The target is a uracil-DNA glycosylase-like domain-containing protein from Bacteroidota, possibly a single domain of it, with the sequence: MRITHFDTWIGSSYFEKLLCNKRILILGESHYGDGDADKSVQLIEETINGNFSHSFYTKIALSFLEENAAADLSLKRKQFFWNAVAYNNFVQEHLDASRQSPSNAMWERGRQAFYEILQETKPDFVFVCGYRLWEQLPKTHQQIQLKTDGYHIANYNFEGVNANCLRIKHPSSNYSSQEVYGKVKELFVNNL

The starting design is a minibinder of 64 residues, with the sequence: MKSIEELAKMTPEERKFYLQKEAHKGYIKVLLRIVEEGMDAGLSQAEIAALIHELNVVEGEISK

In silico complex, binder last:
């Protein structure tokens, strides 16, 4: 039985690798609120339709497209970016508004969903949004230290998946799209 | 882009990394130009994707 509850956003050009010759998966942590509504696909659709704007999605797109964190992204640039990438959350349930973190059971179901999401999308790179989320990923035997200090890559290699996961800060806290842009370049150009 | 004097003060390794970052910015600028100008000119998504694929081939050759 499939553990993953939320549909994965898979951009219309994701498998064409239009952005940087790579399949890029963005992995968020959680949604807050009541019910089981699949907000990720809806919010991304509304973002590219011009009906929704939120700093989380804007900062992520800036991290791939523009070094200048003060720049506004045009709708055309948002459309290109989100159609070029895939997205899902790790935690497959909405968090209660009164709660601050997922339960251990939610984290464990998330780990199972993570493997299913990787098999579905077969990404080259996964950008893991948040250090708390990073610490909850399943353990892997392979870590790659980049030359840039503080950089860790976790590789997941199984059943046709060969994905390199990069930890980034959550866009809602002390986030520098300029810093992430530099890390994206290093991953794509120098050693991976 | 940094001045020539600033580049001259870098170590060879620092300069290589800096220039690679600048080249990537150039790639992204061309990519976004294709997207925006292609849409403005009425190109289909398939036509725009074909141009991006050509850019990505050239980018892959330079990055080897």
């Amino acid at each position: 039985m499939r553990i993953t509850h939320f549909d994965t956003w898979i951009g219309s050009s994701y498998f064409e690798k239009l952005l940087c010759n790579k399949r890029i998966l963005i992995l968020g942590e959680s949604h807050y609120g009541d019910g089981d509504a699949d907000k990720s696909v809806q919010l991304i659709e509304e973002t590219i339709n011009g009906n929704f704007s939120h700093s989380f999605y804007t900062k992520i797109a800036l991290s791939f497209l523009e070094e200048n964190a003060a720049a506004d992204l045009s709708l055309k640039r948002k459309q290109f970016f989100w159609n070029a990438v895939a997205y899902n959350n790790f935690v497959q349930e909405h968090l209660d508004a009164s709660r601050q973190s997922p339960s251990n059971a939610m984290w464990e179901r998330g780990r199972q969903a993570f493997y299913e999401i990787l098999q579905e999308t077969k990404p080259d790179f996964v950008f893991v949004c948040g250090y708390r989320l990073w610490e909850q990923l399943p353990k892997t035997h392979q870590q790659i230290q980049l030359k840039t200090d503080g950089y860790h890559i976790a590789n997941y290699n199984f059943e046709g998946v060969n994905a390199n996961c990069l930890r980034i800060k959550h866009p809602s806290s002390n986030y520098s799209s300029q810093e992430v842009y530099g890390k994206v370049k290093e991953l794509f150009v120098n050693n991976l | 882009m940094k001045s020539i004097e600033e580049l001259a003060k870098m170590t060879p390794e620092e300069r290589k990394f800096y220039l690679q970052k600048e080249a990537h910015k150039g790639y992204i600028k061309v990519l976004l130009r294709i997207v925006e100008e292609g849409m403005d000119a009425g190109l289909s998504q398939a036509e725009i994707a074909a141009l991006i694929h050509e850019l990505n081939v050239v980018e892959g050759e330079i990055s080897k």

The site joins a target loop, running from K17 to N21, to several helical segments. Target residues L18, L65, F80 and V189 offer nonpolar surface, while E16, E67, K76, R77 and K185 supply charges. The binder meets the site with its second helix, which makes contacts from Q20 to D40, and its third, which lies along the loop. Every structure and binding outcome described here comes from computation, and none has been measured. Each variant is compared with its parent, the best design up to that point.

The first variant combines Q20D, K25G and L31M, all in the binder's second helix. In the parent, Q20 rests on target V189, K25 forms a salt bridge with target E67, and L31 lies against target F80. Predicted affinity after these edits stands below that of the parent, and they are dropped. D20 and G25 hold no steady contact, whereas M31 keeps F80 and also reaches target L19. Elsewhere, binder H53 gains a hydrogen bond to target E16, and binder N56 slips off target N21. Losing the salt bridge and placing a flexible glycine in a helix are plausible costs, but the effects of the edits cannot be separated.

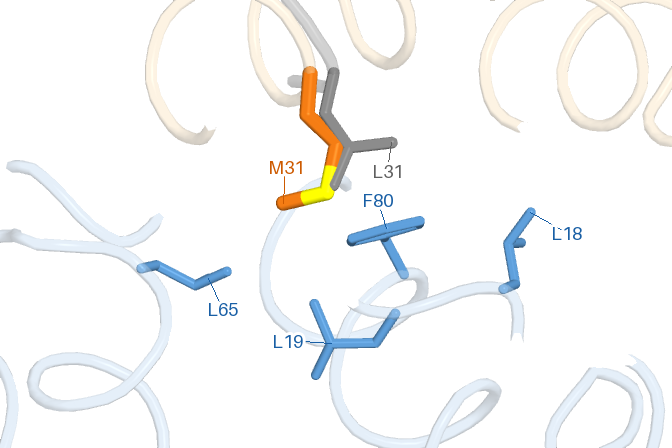
The L31M edit beside target L18, L19, L65 and F80, with the old side chain in gray, the new one in orange and target residues in blue. Each close-up shows one of several predicted models, with close polar atoms joined by dashes; only those that persist from model to model count as bonds in the text.

The next variant carries E13K, F17Y and H24M in the same helix. Binder E13 has no steady partner, F17 grazes target N190, and H24 lies against target K185. This variant is predicted to bind much less tightly than the parent and is set aside. No reliable bound arrangement emerges, so its contacts cannot be read. H24M replaces the only substantial contact among these positions, which makes it a suspect, although the charge reversal at position 13 could also matter.

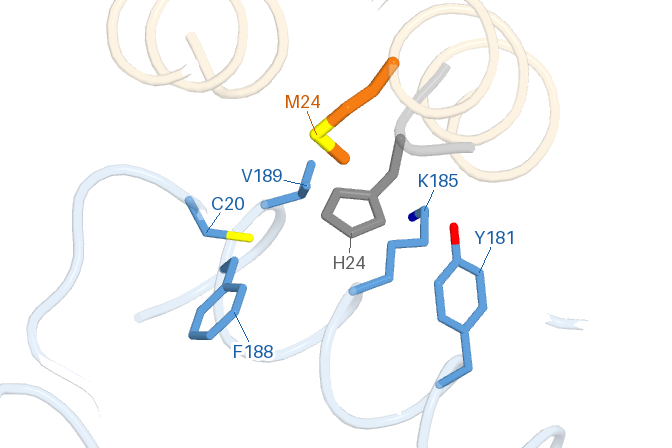
H24M near target K185, F188 and V189, with the variant superimposed on the parent's pose.

Q20K alone exchanges the neutral amide that rests on target V189 for a longer, positively charged side chain. The computed consequence is strengthened binding, and this variant becomes the parent. K20 makes no steady contact with the target, so the contacts do not explain the gain.

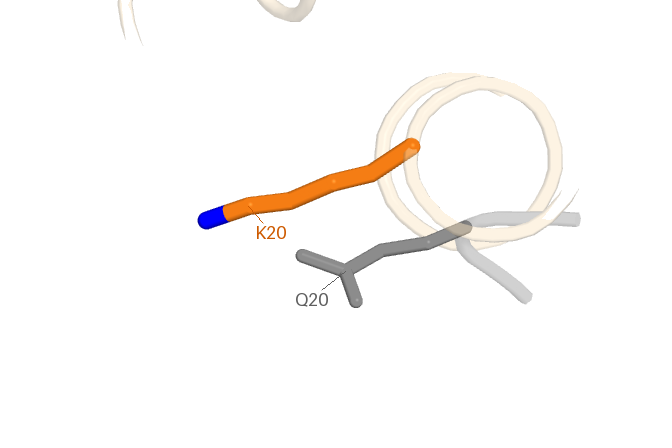
Q20K with the old binder superimposed on the new pose and no target residue near enough to draw.

L31Q, E36L and A49P then alter both interface helices. Binder L31 touches target F80, E36 hydrogen-bonds to target S74 and pairs with target R77, and A49 sits against target L18. The predicted outcome is a large loss of affinity, and the parent is retained. The variant cannot be placed on the target with confidence. Each edit has a possible cost: glutamine brings a polar group to a nonpolar contact, leucine can form neither of the glutamate's polar bonds, and proline interrupts the backbone hydrogen bonding of a helix.

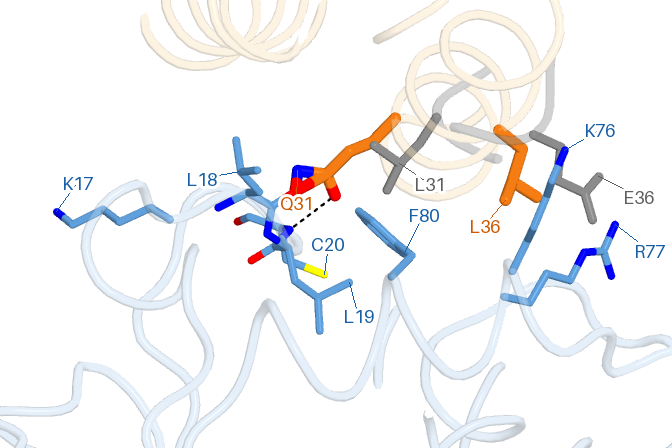
L31Q and E36L with nearby target residues, including L18, K76, R77 and F80.

E59Y places an aromatic ring in the third helix, where the binder's glutamate has no lasting contact with the target. For binding, the edit is predicted to be detrimental, and it is not kept. Y59 does reach target V189, so an added nonpolar contact is not sufficient to improve this parent. The contacts leave the loss unexplained.

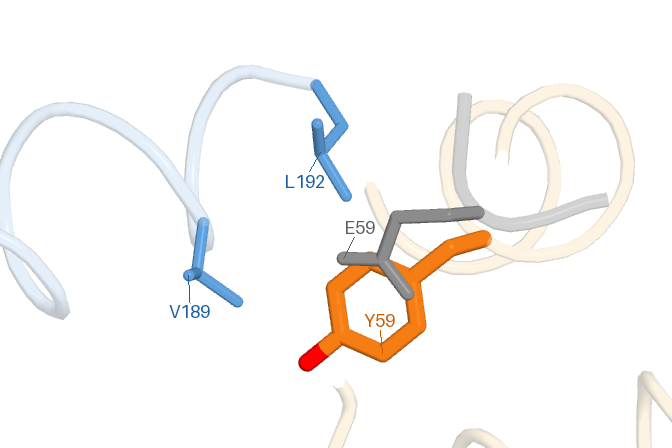
E59Y beside target V189 and L192.

I62V shortens a side chain near the binder's C-terminus that has no steady target partner. Modelled affinity stays about level with that of the parent, which remains in place. V62 likewise makes no steady contact, and removing one carbon from a branched residue outside the interface probably changes little.

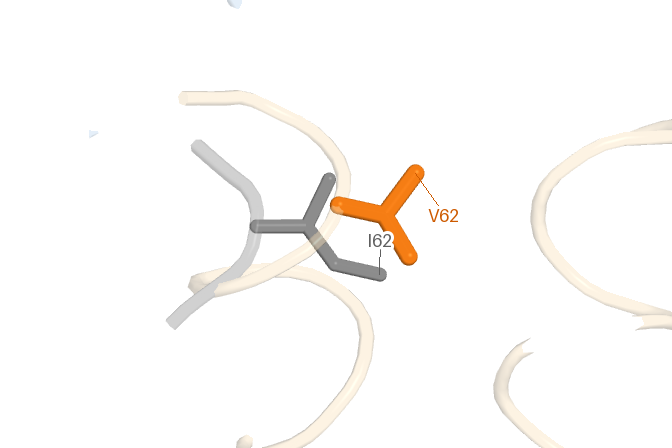
I62V, with no target residue close enough to be shown.

Another variant brings together E36N, D40G and N56V. Binder E36 engages target S74 and R77, D40 forms a salt bridge with target K76, and N56 hydrogen-bonds to the backbone of target L18 while resting on N21. The variant is expected to bind far more weakly than the parent and is discarded. Its position on the target is uncertain. The edits remove both acids facing the basic K76 and R77, along with an amide that bonds to the loop, so the loss may arise in either region or in both.

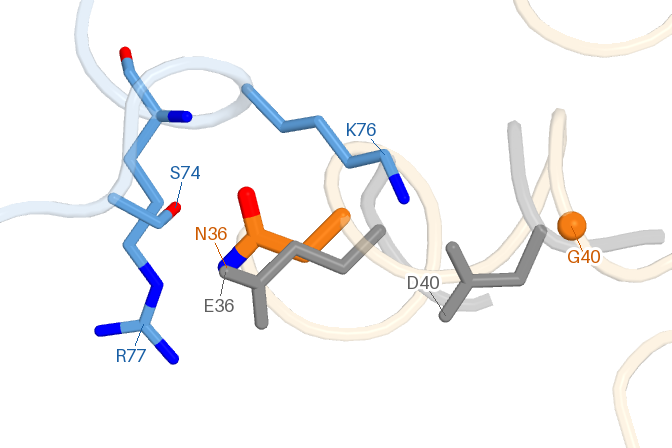
E36N and D40G near target S74, K76 and R77, with the variant overlaid on the parent's pose.

L31S changes only the binder leucine that lies against target F80. The modelled consequence is greatly weakened binding, so the leucine stays. S31 has no steady contact, and although binder L32 now touches F80 and binder E36 leans on target K76, these additions evidently do not compensate. A small, polar serine probably leaves nonpolar surface poorly covered. This reading fits the earlier variants, in which methionine keeps the F80 contact and glutamine accompanies a large predicted loss, though both came with other edits.

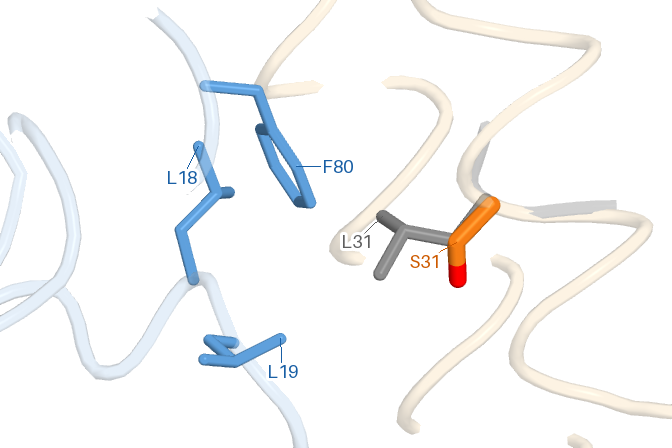
L31S beside target L18, L19 and F80.

N56Y enlarges the binder residue that bonds to the backbone of target L18 and touches N21. The prediction is a large loss of affinity, and the edit is rejected. Y56 itself is well connected, lying against target L18, C20 and N21 and hydrogen-bonding to the backbone of each. However, binder Y27 loses both its hydrogen bond and its packing with C20, and binder I52 leaves target F80. The bulky ring appears to win its place on the loop by displacing more useful interactions. An edit therefore has to be judged by its effect on its neighbours as well as by its own contacts.

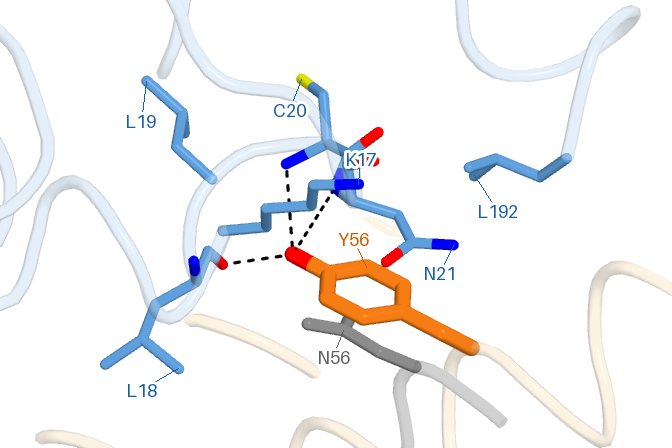
N56Y beside target residues K17 to N21 and L192.

E59Y and I62V return, this time with S63M. Binder E59 and I62 lack steady contacts in the parent, and S63 only brushes target V189 and N191. For binding, the combination is predicted to be beneficial, and all three edits pass into the new parent. M63 settles on V189, while Y59 lies against target C20 instead of V189, its partner when introduced alone. In the second helix, binder F17 now packs against target E186 and V189, and binder K20 also reaches V189. Fuller nonpolar coverage of V189 and C20 is a likely reason, with methionine perhaps changing where the tyrosine can sit. S63M is not tested alone, however, so the credit belongs to the combination.

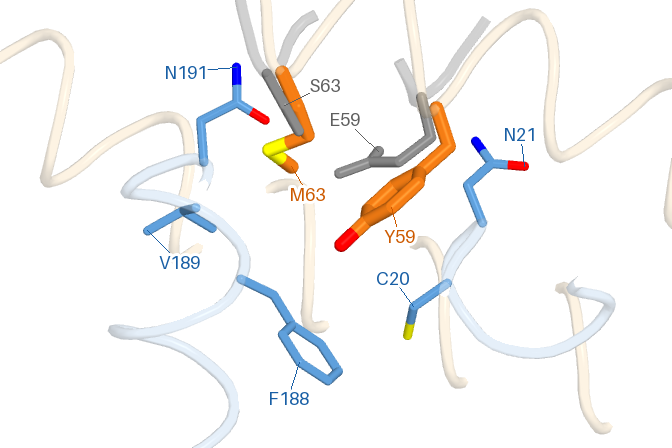
S63M and E59Y among target C20, N21, F188, V189 and N191.

K20Q, Q45D and H53K are made on this parent. Binder K20 touches target V189, Q45 has no steady partner, and H53 lies against target E16 and L18. Computed affinity remains close to that of the parent, and the edits are not adopted. Q20 keeps V189, D45 makes no steady contact, and K53 retains both partners while adding a salt bridge to E16. Water competes for exposed charges, so this pair may be worth little. Alternatively, a gain there may be offset by the reversal of Q20K.

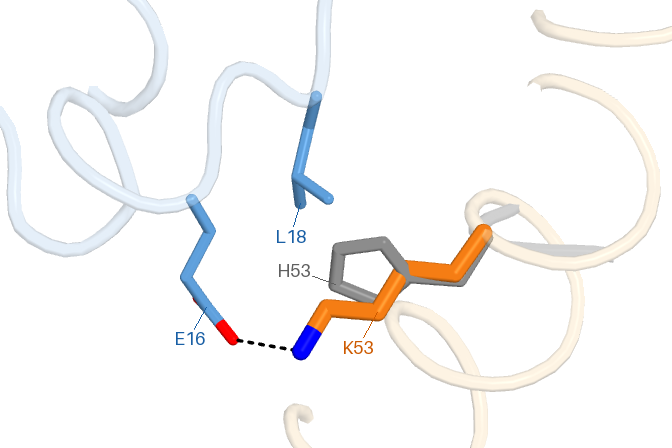
H53K beside target E16 and L18.

F17L replaces the binder ring that now rests on target E186, V189 and N190 with a smaller aliphatic group. The variant is predicted to bind about as tightly as the parent, which keeps F17. L17 only skims V189 and N190, while binder H24 gains contact with V189. Either the ring contributes little or the histidine makes up for its absence.

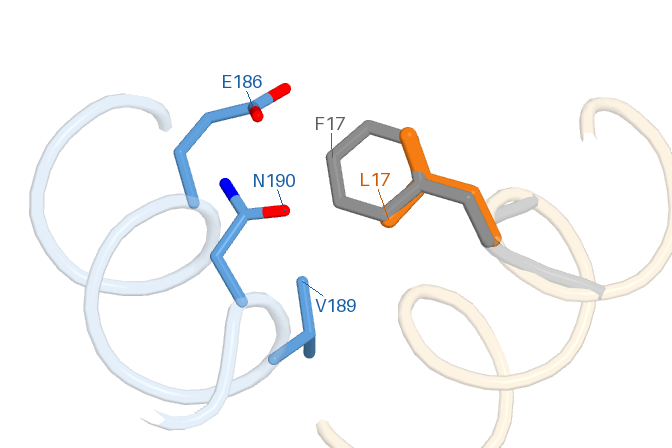
F17L beside target E186, V189 and N190.

H53V puts a short, branched side chain where the binder's histidine meets target E16 and L18. The expected consequence is preserved binding, and the parent is unchanged. V53 loses E16 and makes only glancing contact with L18. Together with the lysine variant, this suggests that contact with E16 matters little.

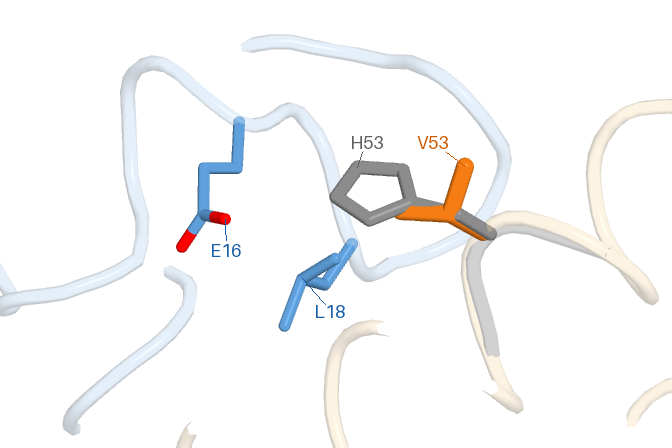
H53V beside target E16 and L18.

F17Y, now on its own, adds a hydroxyl to the binder ring that contacts target E186, V189 and N190. The predicted outcome is essentially no change in affinity, and the edit is not carried forward. Y17 keeps only V189, and binder K21 loses a salt bridge with E186, so those contacts seem dispensable. The result also points toward E13K or H24M as the source of the earlier predicted loss involving F17Y, although the parent was different then.

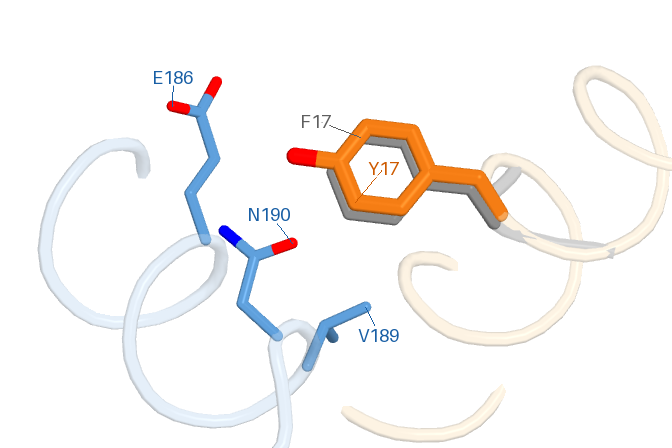
F17Y beside target E186, V189 and N190.

Y27S shrinks the second-helix residue that lies against target C20 and hydrogen-bonds to its backbone. For binding, the edit is predicted to be strongly detrimental, and the tyrosine is retained. No dependable bound arrangement is found. Serine keeps a hydroxyl but is probably too short to deliver it to the loop, and it has no ring to cover C20. This agrees with N56Y, where the loss of the same Y27 contacts accompanies a large predicted decline.

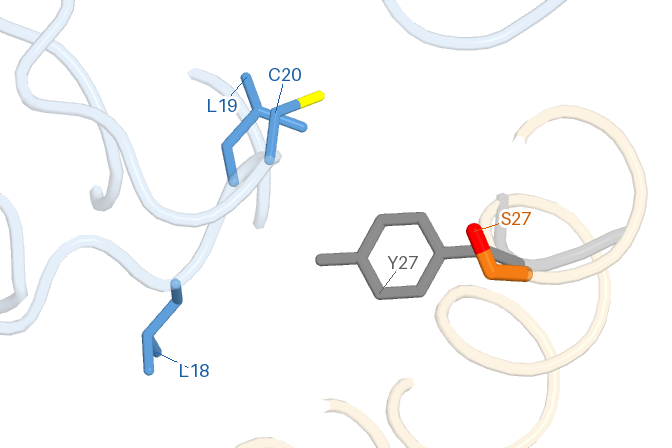
Y27S beside target L18, L19 and C20.

The best design overall carries Q20K, E59Y, I62V and S63M. It is predicted to bind far better than the starting design, and its interface is modelled with confidence. Its sequence is: MKSIEELAKMTPEERKFYLKKEAHKGYIKVLLRIVEEGMDAGLSQAEIAALIHELNVVYGEVMK

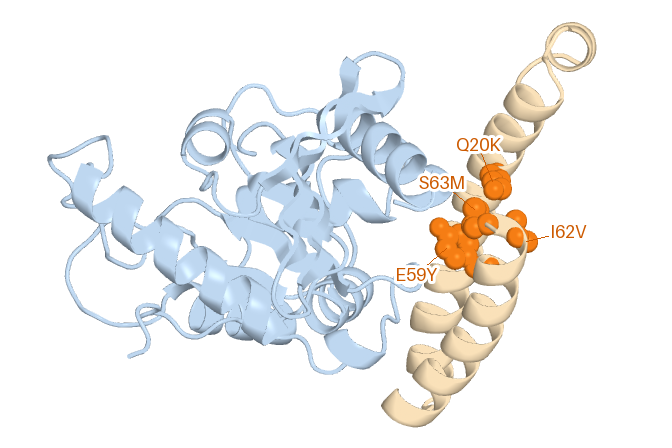
The whole final complex, with the target in pale blue, the binder in pale orange and the side chains that differ from the start as orange spheres.

The predictions favor a binder that covers the target's nonpolar patch and bonds to the backbone of the adjacent loop. Single edits give the clearest evidence for three binder positions: a sizeable nonpolar side chain such as leucine at 31 against target F80, a tyrosine at 27 that both covers C20 and bonds to its backbone, and a compact hydrogen-bonding residue such as asparagine at 56 beside L18 and N21. Binder I28, L32, V35 and I52 complete the nonpolar face over target L18, L65 and F80, but their importance is untested.

Around this core, the predictions favor keeping the binder's acidic E36 and D40 opposite target R77 and K76, K25 opposite E67, and H24 against K185, although each was changed only alongside other edits. Binder Y59 and M63, covering target C20 and V189, are favored as part of a combination with V62, whereas Y59 alone is not. Lysine at binder position 20 helps in the starting context for reasons the contacts do not reveal, and positions 17, 53 and 62 tolerate the substitutions tried singly. The changes to avoid are small polar residues at 27 or 31, a bulky ring at 56 and, on weaker evidence, glycine or proline within the interface helices.